Changing an antibody Fv against a Lactobacillus DUF1659 protein

The target was a DUF1659 domain-containing protein from Lactobacillus, possibly a single domain of it: MKTNLVEQSVKFGFSGAKYKDNLKERTFKNLKLDADAQKVAQVGRALSTLQKDDGLQSAMLIQHHELELDANE

The starting design was an antibody Fv: VH: EVQLLESGGGLVQPGGSLRLSCAASGFTFSGSDMGWVRQAPGKGLEWVSSIIEVVEGDYYADSVKGRFTISRDNSKNTLYLQMNSLRAEDTAVYYCAKDLLGPGYSFIDYWGQGTLVTVSS VL: DIQMTQSPSSLSASVGDRVTITCRASQYIDDNLNWYQQKPGKAPKLLIYSADTLQSGVPSRFSGSGSGTDFTLTISSLQPEDFATYYCQQDKDQEWTFGQGTKVEIK

H: and L: mark the binder's heavy and light chains, each numbered sequentially, and unprefixed residues belong to the target. All structures and effects here were computed, so every outcome is a prediction and none comes from an assay.

The starting Fv sat along the target strand running from Lys24 to Lys29. In CDR-H2, H:Val54 touched the helix residues Val43 and Leu47, while H:Val55 lay against Phe28 and Leu31. CDR-H3 placed H:Leu101 and H:Pro103 against Leu47 and made backbone hydrogen bonds to Lys24 and Arg26. The light chain met the strand mainly through polar residues, including a salt bridge from L:Asp31 to Lys24. Each candidate was compared with the template, meaning the best design up to that point.

1. With H:Tyr59His/H:Ser106Tyr/L:Asn32Asp/L:Asp91Glu, affinity was predicted to decrease. In the template, H:Tyr59 rested on Lys29 and Asn30 and hydrogen-bonded to the Lys29 backbone, which a shorter histidine might not reach. L:Asn32 bonded to Lys24, and L:Asp91 to Arg26. The candidate could not be placed reliably on the target, so the cause remained unclear.

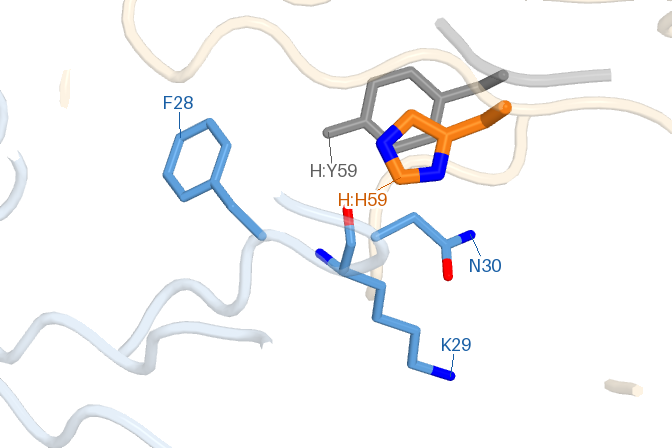
H:Tyr59His beside Phe28, Lys29 and Asn30, with the old side chain gray, the new one orange and target residues blue. Here and below, any dashes link polar atoms that lie close in one sampled model; the text counts only contacts that most of the models share.

2. The binder with H:Ser106Thr/L:Lys92Tyr underperformed the template in the prediction. Both original residues only grazed Arg26, with L:Lys92 also near Glu25. Their replacements were bulkier, but no dependable binding arrangement emerged, and such faint original contacts did not explain the loss.

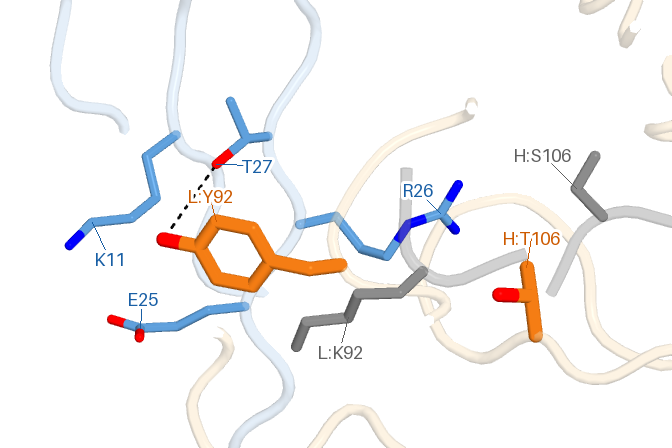
L:Lys92Tyr and H:Ser106Thr with target Lys11, Glu25, Arg26 and Thr27.

3. L:Asp30Glu/L:Asp91Glu: predicted binding deteriorated versus the template. L:Asp30 had lain against Lys24, and L:Asp91 had made a backbone hydrogen bond to Arg26. Both changes kept the negative charge and added one methylene group. The complex was too uncertain to show why it fared worse, and the starting design remained the template.

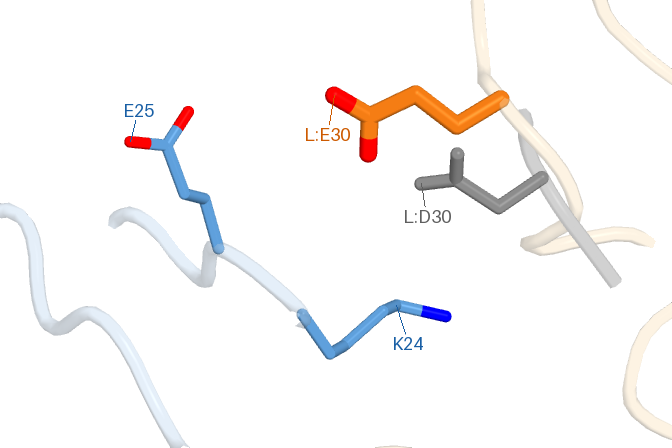
L:Asp30Glu with target Lys24 and Glu25.

4. The H:Val55Leu/H:Gly57Ile/L:Gln94Pro/L:Glu95Asp variant was expected to bind more tightly than the template. The binder shifted, and H:Leu55 traded the valine's Leu31 contact for Phe12, Val43 and Leu47 while keeping Phe28. H:Ile57 covered Asn30 and Leu31, where glycine had offered almost nothing. L:Pro94 rested on Lys29, giving up the glutamine's hydrogen bonds to the strand, and L:95 made no lasting contact in either form. Fuller nonpolar packing plausibly helped, though no change was tested alone. All four were carried forward.

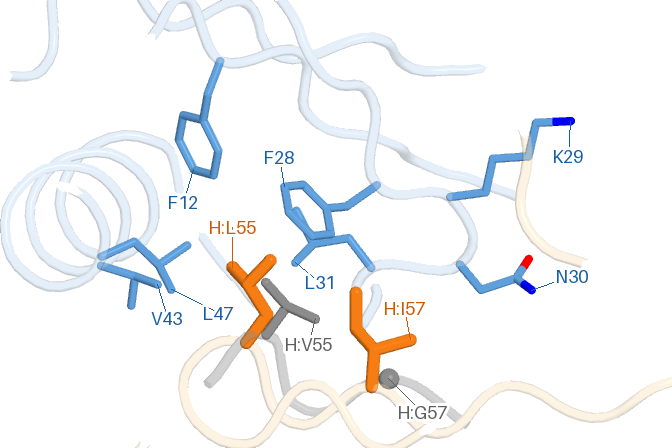
H:Val55Leu and H:Gly57Ile among target Phe12, Phe28, Leu31, Val43 and Leu47.

5. Once the binder acquired H:Ile52Gln/H:Glu56Arg/H:Tyr105Phe/L:Asp93Leu, the complex was predicted to be less stable. Two salt bridges disappeared, from H:Glu56 to Lys32 and from L:Asp93 to Lys29, as neither arginine nor leucine can pair with a lysine's charge. H:Gln52 put a polar group against Phe28, and H:Phe105 lacked the earlier backbone bond to Arg26. The lost charge pairing was a likely contributor.

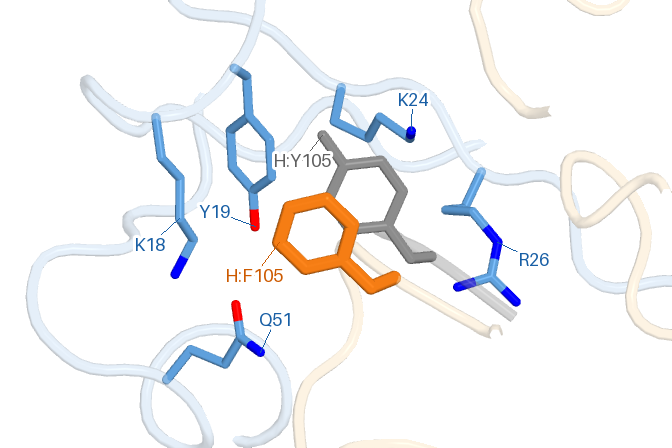
H:Tyr105Phe with target Lys18, Tyr19, Lys24, Arg26 and Gln51.

6. With H:Leu101Ile/H:Gly104Ala/L:Asp31Tyr/L:Asp52Ile, affinity was expected to fall. L:Asp31 had paired with Lys20 and Lys24, and L:Asp52 with Lys20, but their neutral replacements held no consistent contact. H:Ile101 moved from Lys18 to Phe28, and H:Ala104 exchanged a backbone bond to Tyr19 for packing on Tyr19 and Lys24. The added packing apparently did not make up for the lost polar interactions.

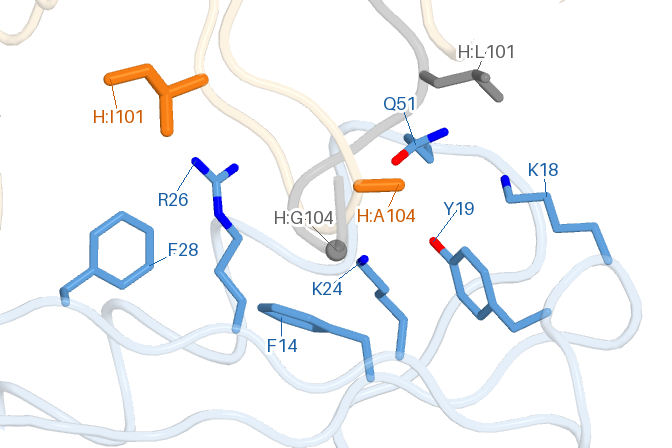
H:Gly104Ala and H:Leu101Ile with target Lys18, Tyr19, Lys24, Arg26 and Phe28.

7. The binder carrying H:Leu55Phe/H:Ile57Asp/H:Gly104Glu was predicted to fall far short of the template. It put a rigid ring where leucine had fitted between Phe12, Phe28 and the helix, and a charge where isoleucine had covered Leu31. It also added a long acid at the glycine that bonded to Tyr19. Any of these could have disturbed the fit, but there was no trustworthy structure to tell them apart.

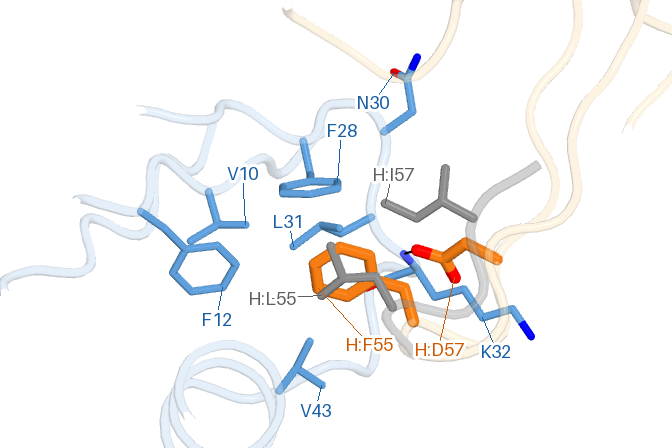
H:Leu55Phe and H:Ile57Asp among target Phe12, Phe28, Asn30, Leu31 and Val43.

8. H:Val54Met/L:Asn32Asp: computed binding improved over the template. The flexible methionine lay along the helix at Ala46 and Leu47, where valine had touched Val43 and Leu47. L:Asp32 turned a hydrogen bond with Lys24 into a salt bridge. Either could have helped, and both entered the template. L:Asn32Asp had also been in candidate 1, a reminder that a group's outcome is no verdict on each member.

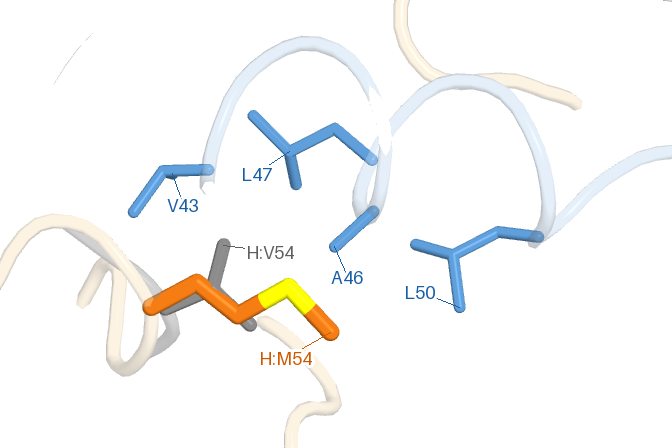
H:Val54Met beside target Val43, Ala46, Leu47 and Leu50.

9. The H:Asp99Met variant was expected to hold the target more tightly than the template did. Neither residue made a sustained target contact, yet the binder settled differently. H:Met54 gained Val43, and H:Leu101 gained Phe28 and Leu47. Contacts were lost between H:Ile52 and Phe28, H:Tyr105 and Tyr19, and L:Asp31 and Lys20. The benefit was presumably indirect, perhaps through the shape of CDR-H3. The change was kept.

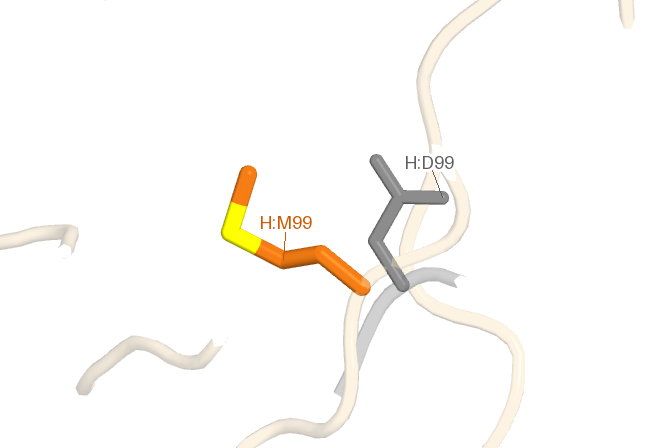
H:Asp99Met, with the old binder laid onto the new pose and no target residue close enough to draw.

10. With H:Tyr59Phe/H:Gly104Ala/H:Tyr105Leu in place, the modelled complex was much less stable. Lacking the hydroxyl, H:Phe59 could not bond to the Lys29 backbone and only brushed that residue. H:Leu105 kept the Gln51 contact but lost the backbone bond to Arg26. H:Ala104 added packing on Tyr19 and Lys24, which apparently could not offset the looser hold on the strand.

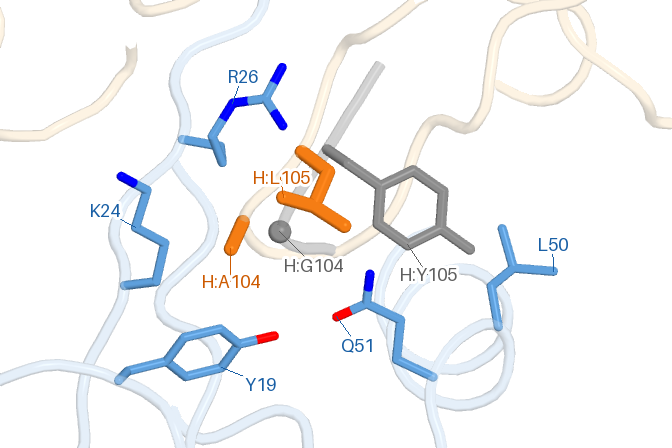
H:Gly104Ala and H:Tyr105Leu with target Tyr19, Lys24, Arg26, Leu50 and Gln51.

11. With H:Gly104Ser/H:Ser106Asn/L:Asp91Glu, affinity was predicted to increase. Where glycine had made only glancing contacts, H:Ser104 leaned on Tyr19 and hydrogen-bonded to Gln51 through both side chain and backbone. H:Asn106 gave up a hydrogen bond to Arg26, but the longer L:Glu91 formed a salt bridge with it. L:Asp32 now paired with Arg26 too, and L:Asp93 with Lys29. L:Asp91Glu had appeared in the weaker candidates 1 and 3, so any benefit from it may have depended on its neighbors. All three changes were carried forward.

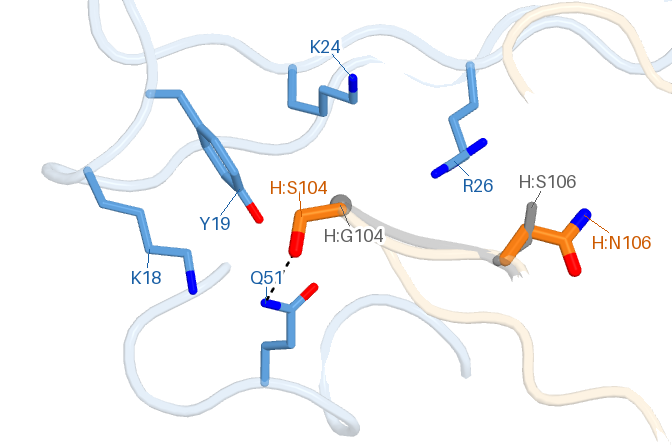
H:Gly104Ser and H:Ser106Asn with target Tyr19, Lys24, Arg26 and Gln51.

12. The binder with H:Leu55Thr underperformed the template by a wide predicted margin. Leucine had touched Phe12, Phe28 and Val43, whereas the shorter, polar threonine reached only Phe28. H:Tyr105 also lost its backbone bond to Arg26, although L:Glu91 gained one. This lone change suggested that the hydrophobic pocket needed to be filled.

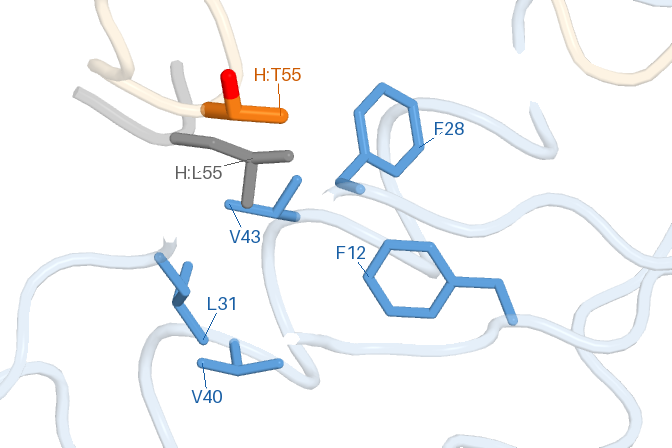
H:Leu55Thr among target Phe12, Phe28, Leu31, Val40 and Val43.

13. H:Leu55Trp: predicted binding deteriorated sharply versus the template. Tryptophan kept leucine's partners and added Val10, Leu31 and Val40. However, H:Ile57 came off Asn30, H:Leu101 came off Leu47, and H:Tyr105 lost its bond to Arg26. The large ring probably displaced the surrounding loops, so more contact at one position did not make a better interface.

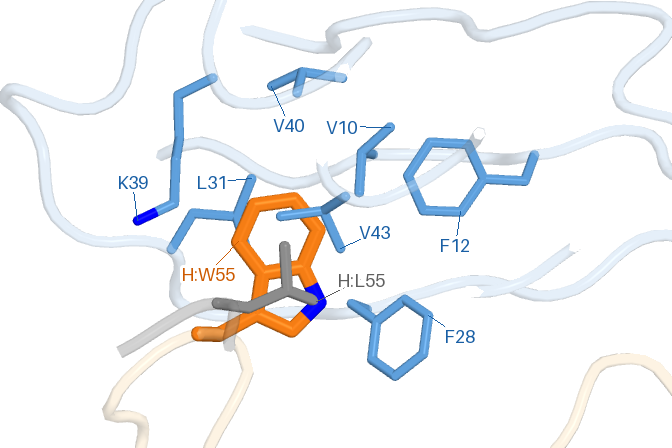
H:Leu55Trp among target Val10, Phe12, Phe28, Leu31, Val40 and Val43.

14. The H:Leu101Gln/H:Asn106Gln/L:Asp32Lys/L:Glu91Asp variant was expected to bind far more weakly than the template. L:Lys32 replaced salt bridges to Lys24 and Arg26 with a positive charge close to Arg26, and the shorter L:Asp91 no longer reached that arginine. H:Gln101 gained a hydrogen bond to it but left Leu47, while H:106 stayed peripheral. Charge repulsion and lost nonpolar packing were both plausible causes.

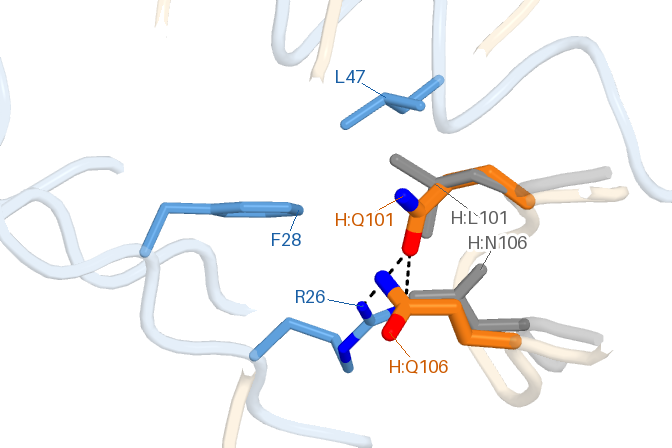
H:Leu101Gln and H:Asn106Gln with target Arg26, Phe28 and Leu47.

15. When the binder acquired H:Leu55Val/H:Tyr105Phe, the predicted complex became less stable. H:Phe105 preserved both the backbone bond to Arg26 and the Gln51 contact. Valine, like threonine, kept Phe28 but fell short of Phe12 and Val43. The underfilled pocket was therefore the likelier cause, although the two changes were not separated.

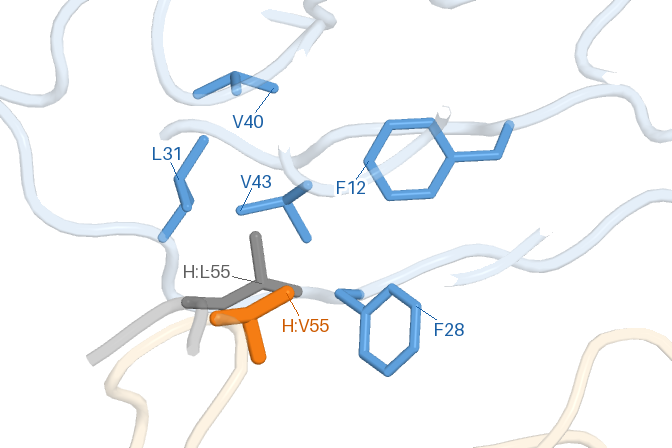
H:Leu55Val among target Phe12, Phe28, Leu31, Val40 and Val43.

The best design overall was candidate 11, which had a confidently modelled interface and was predicted to bind far better than the start. It carried H:Val54Met/H:Val55Leu/H:Gly57Ile/H:Asp99Met/H:Gly104Ser/H:Ser106Asn and L:Asn32Asp/L:Asp91Glu/L:Gln94Pro/L:Glu95Asp.

Its sequence was: VH: EVQLLESGGGLVQPGGSLRLSCAASGFTFSGSDMGWVRQAPGKGLEWVSSIIEMLEIDYYADSVKGRFTISRDNSKNTLYLQMNSLRAEDTAVYYCAKMLLGPSYNFIDYWGQGTLVTVSS VL: DIQMTQSPSSLSASVGDRVTITCRASQYIDDDLNWYQQKPGKAPKLLIYSADTLQSGVPSRFSGSGSGTDFTLTISSLQPEDFATYYCQQEKDPDWTFGQGTKVEIK

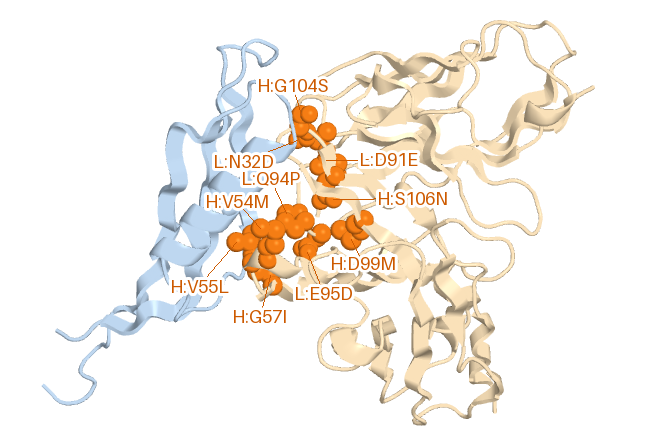
The whole final complex, with the target pale blue, the binder pale orange and side chains that differ from the start as orange spheres.

The predictions favored well-sized nonpolar side chains on the target's hydrophobic face. The clearest case was H:55, where leucine spanned Phe12, Phe28 and Val43, and both threonine and tryptophan did much worse. H:Met54, H:Ile57, H:Leu101 and H:Pro103 covered the surrounding Val43, Leu31, Leu47 and Phe14. Behind the interface, methionine was preferred to aspartate at H:99.

Along the basic strand and the loop after it, the favored designs offered acids: L:Asp31 and L:Asp32 for Lys24, L:Asp32 and L:Glu91 for Arg26, L:Asp93 and L:Asp95 for Lys29, and H:Glu56 for Lys32. They also kept the H:Tyr59 hydroxyl on the Lys29 backbone, CDR-H3 backbone bonds to Arg26, and a small polar H:Ser104 facing Gln51. These preferences were less certain, since they rested on contacts and grouped changes. Overall, the predictions argued against underfilling or overfilling the H:55 pocket, giving up hydrogen bonds to the strand without compensation, and putting neutral or positive residues in place of the acids that paired with the target's lysines and arginine.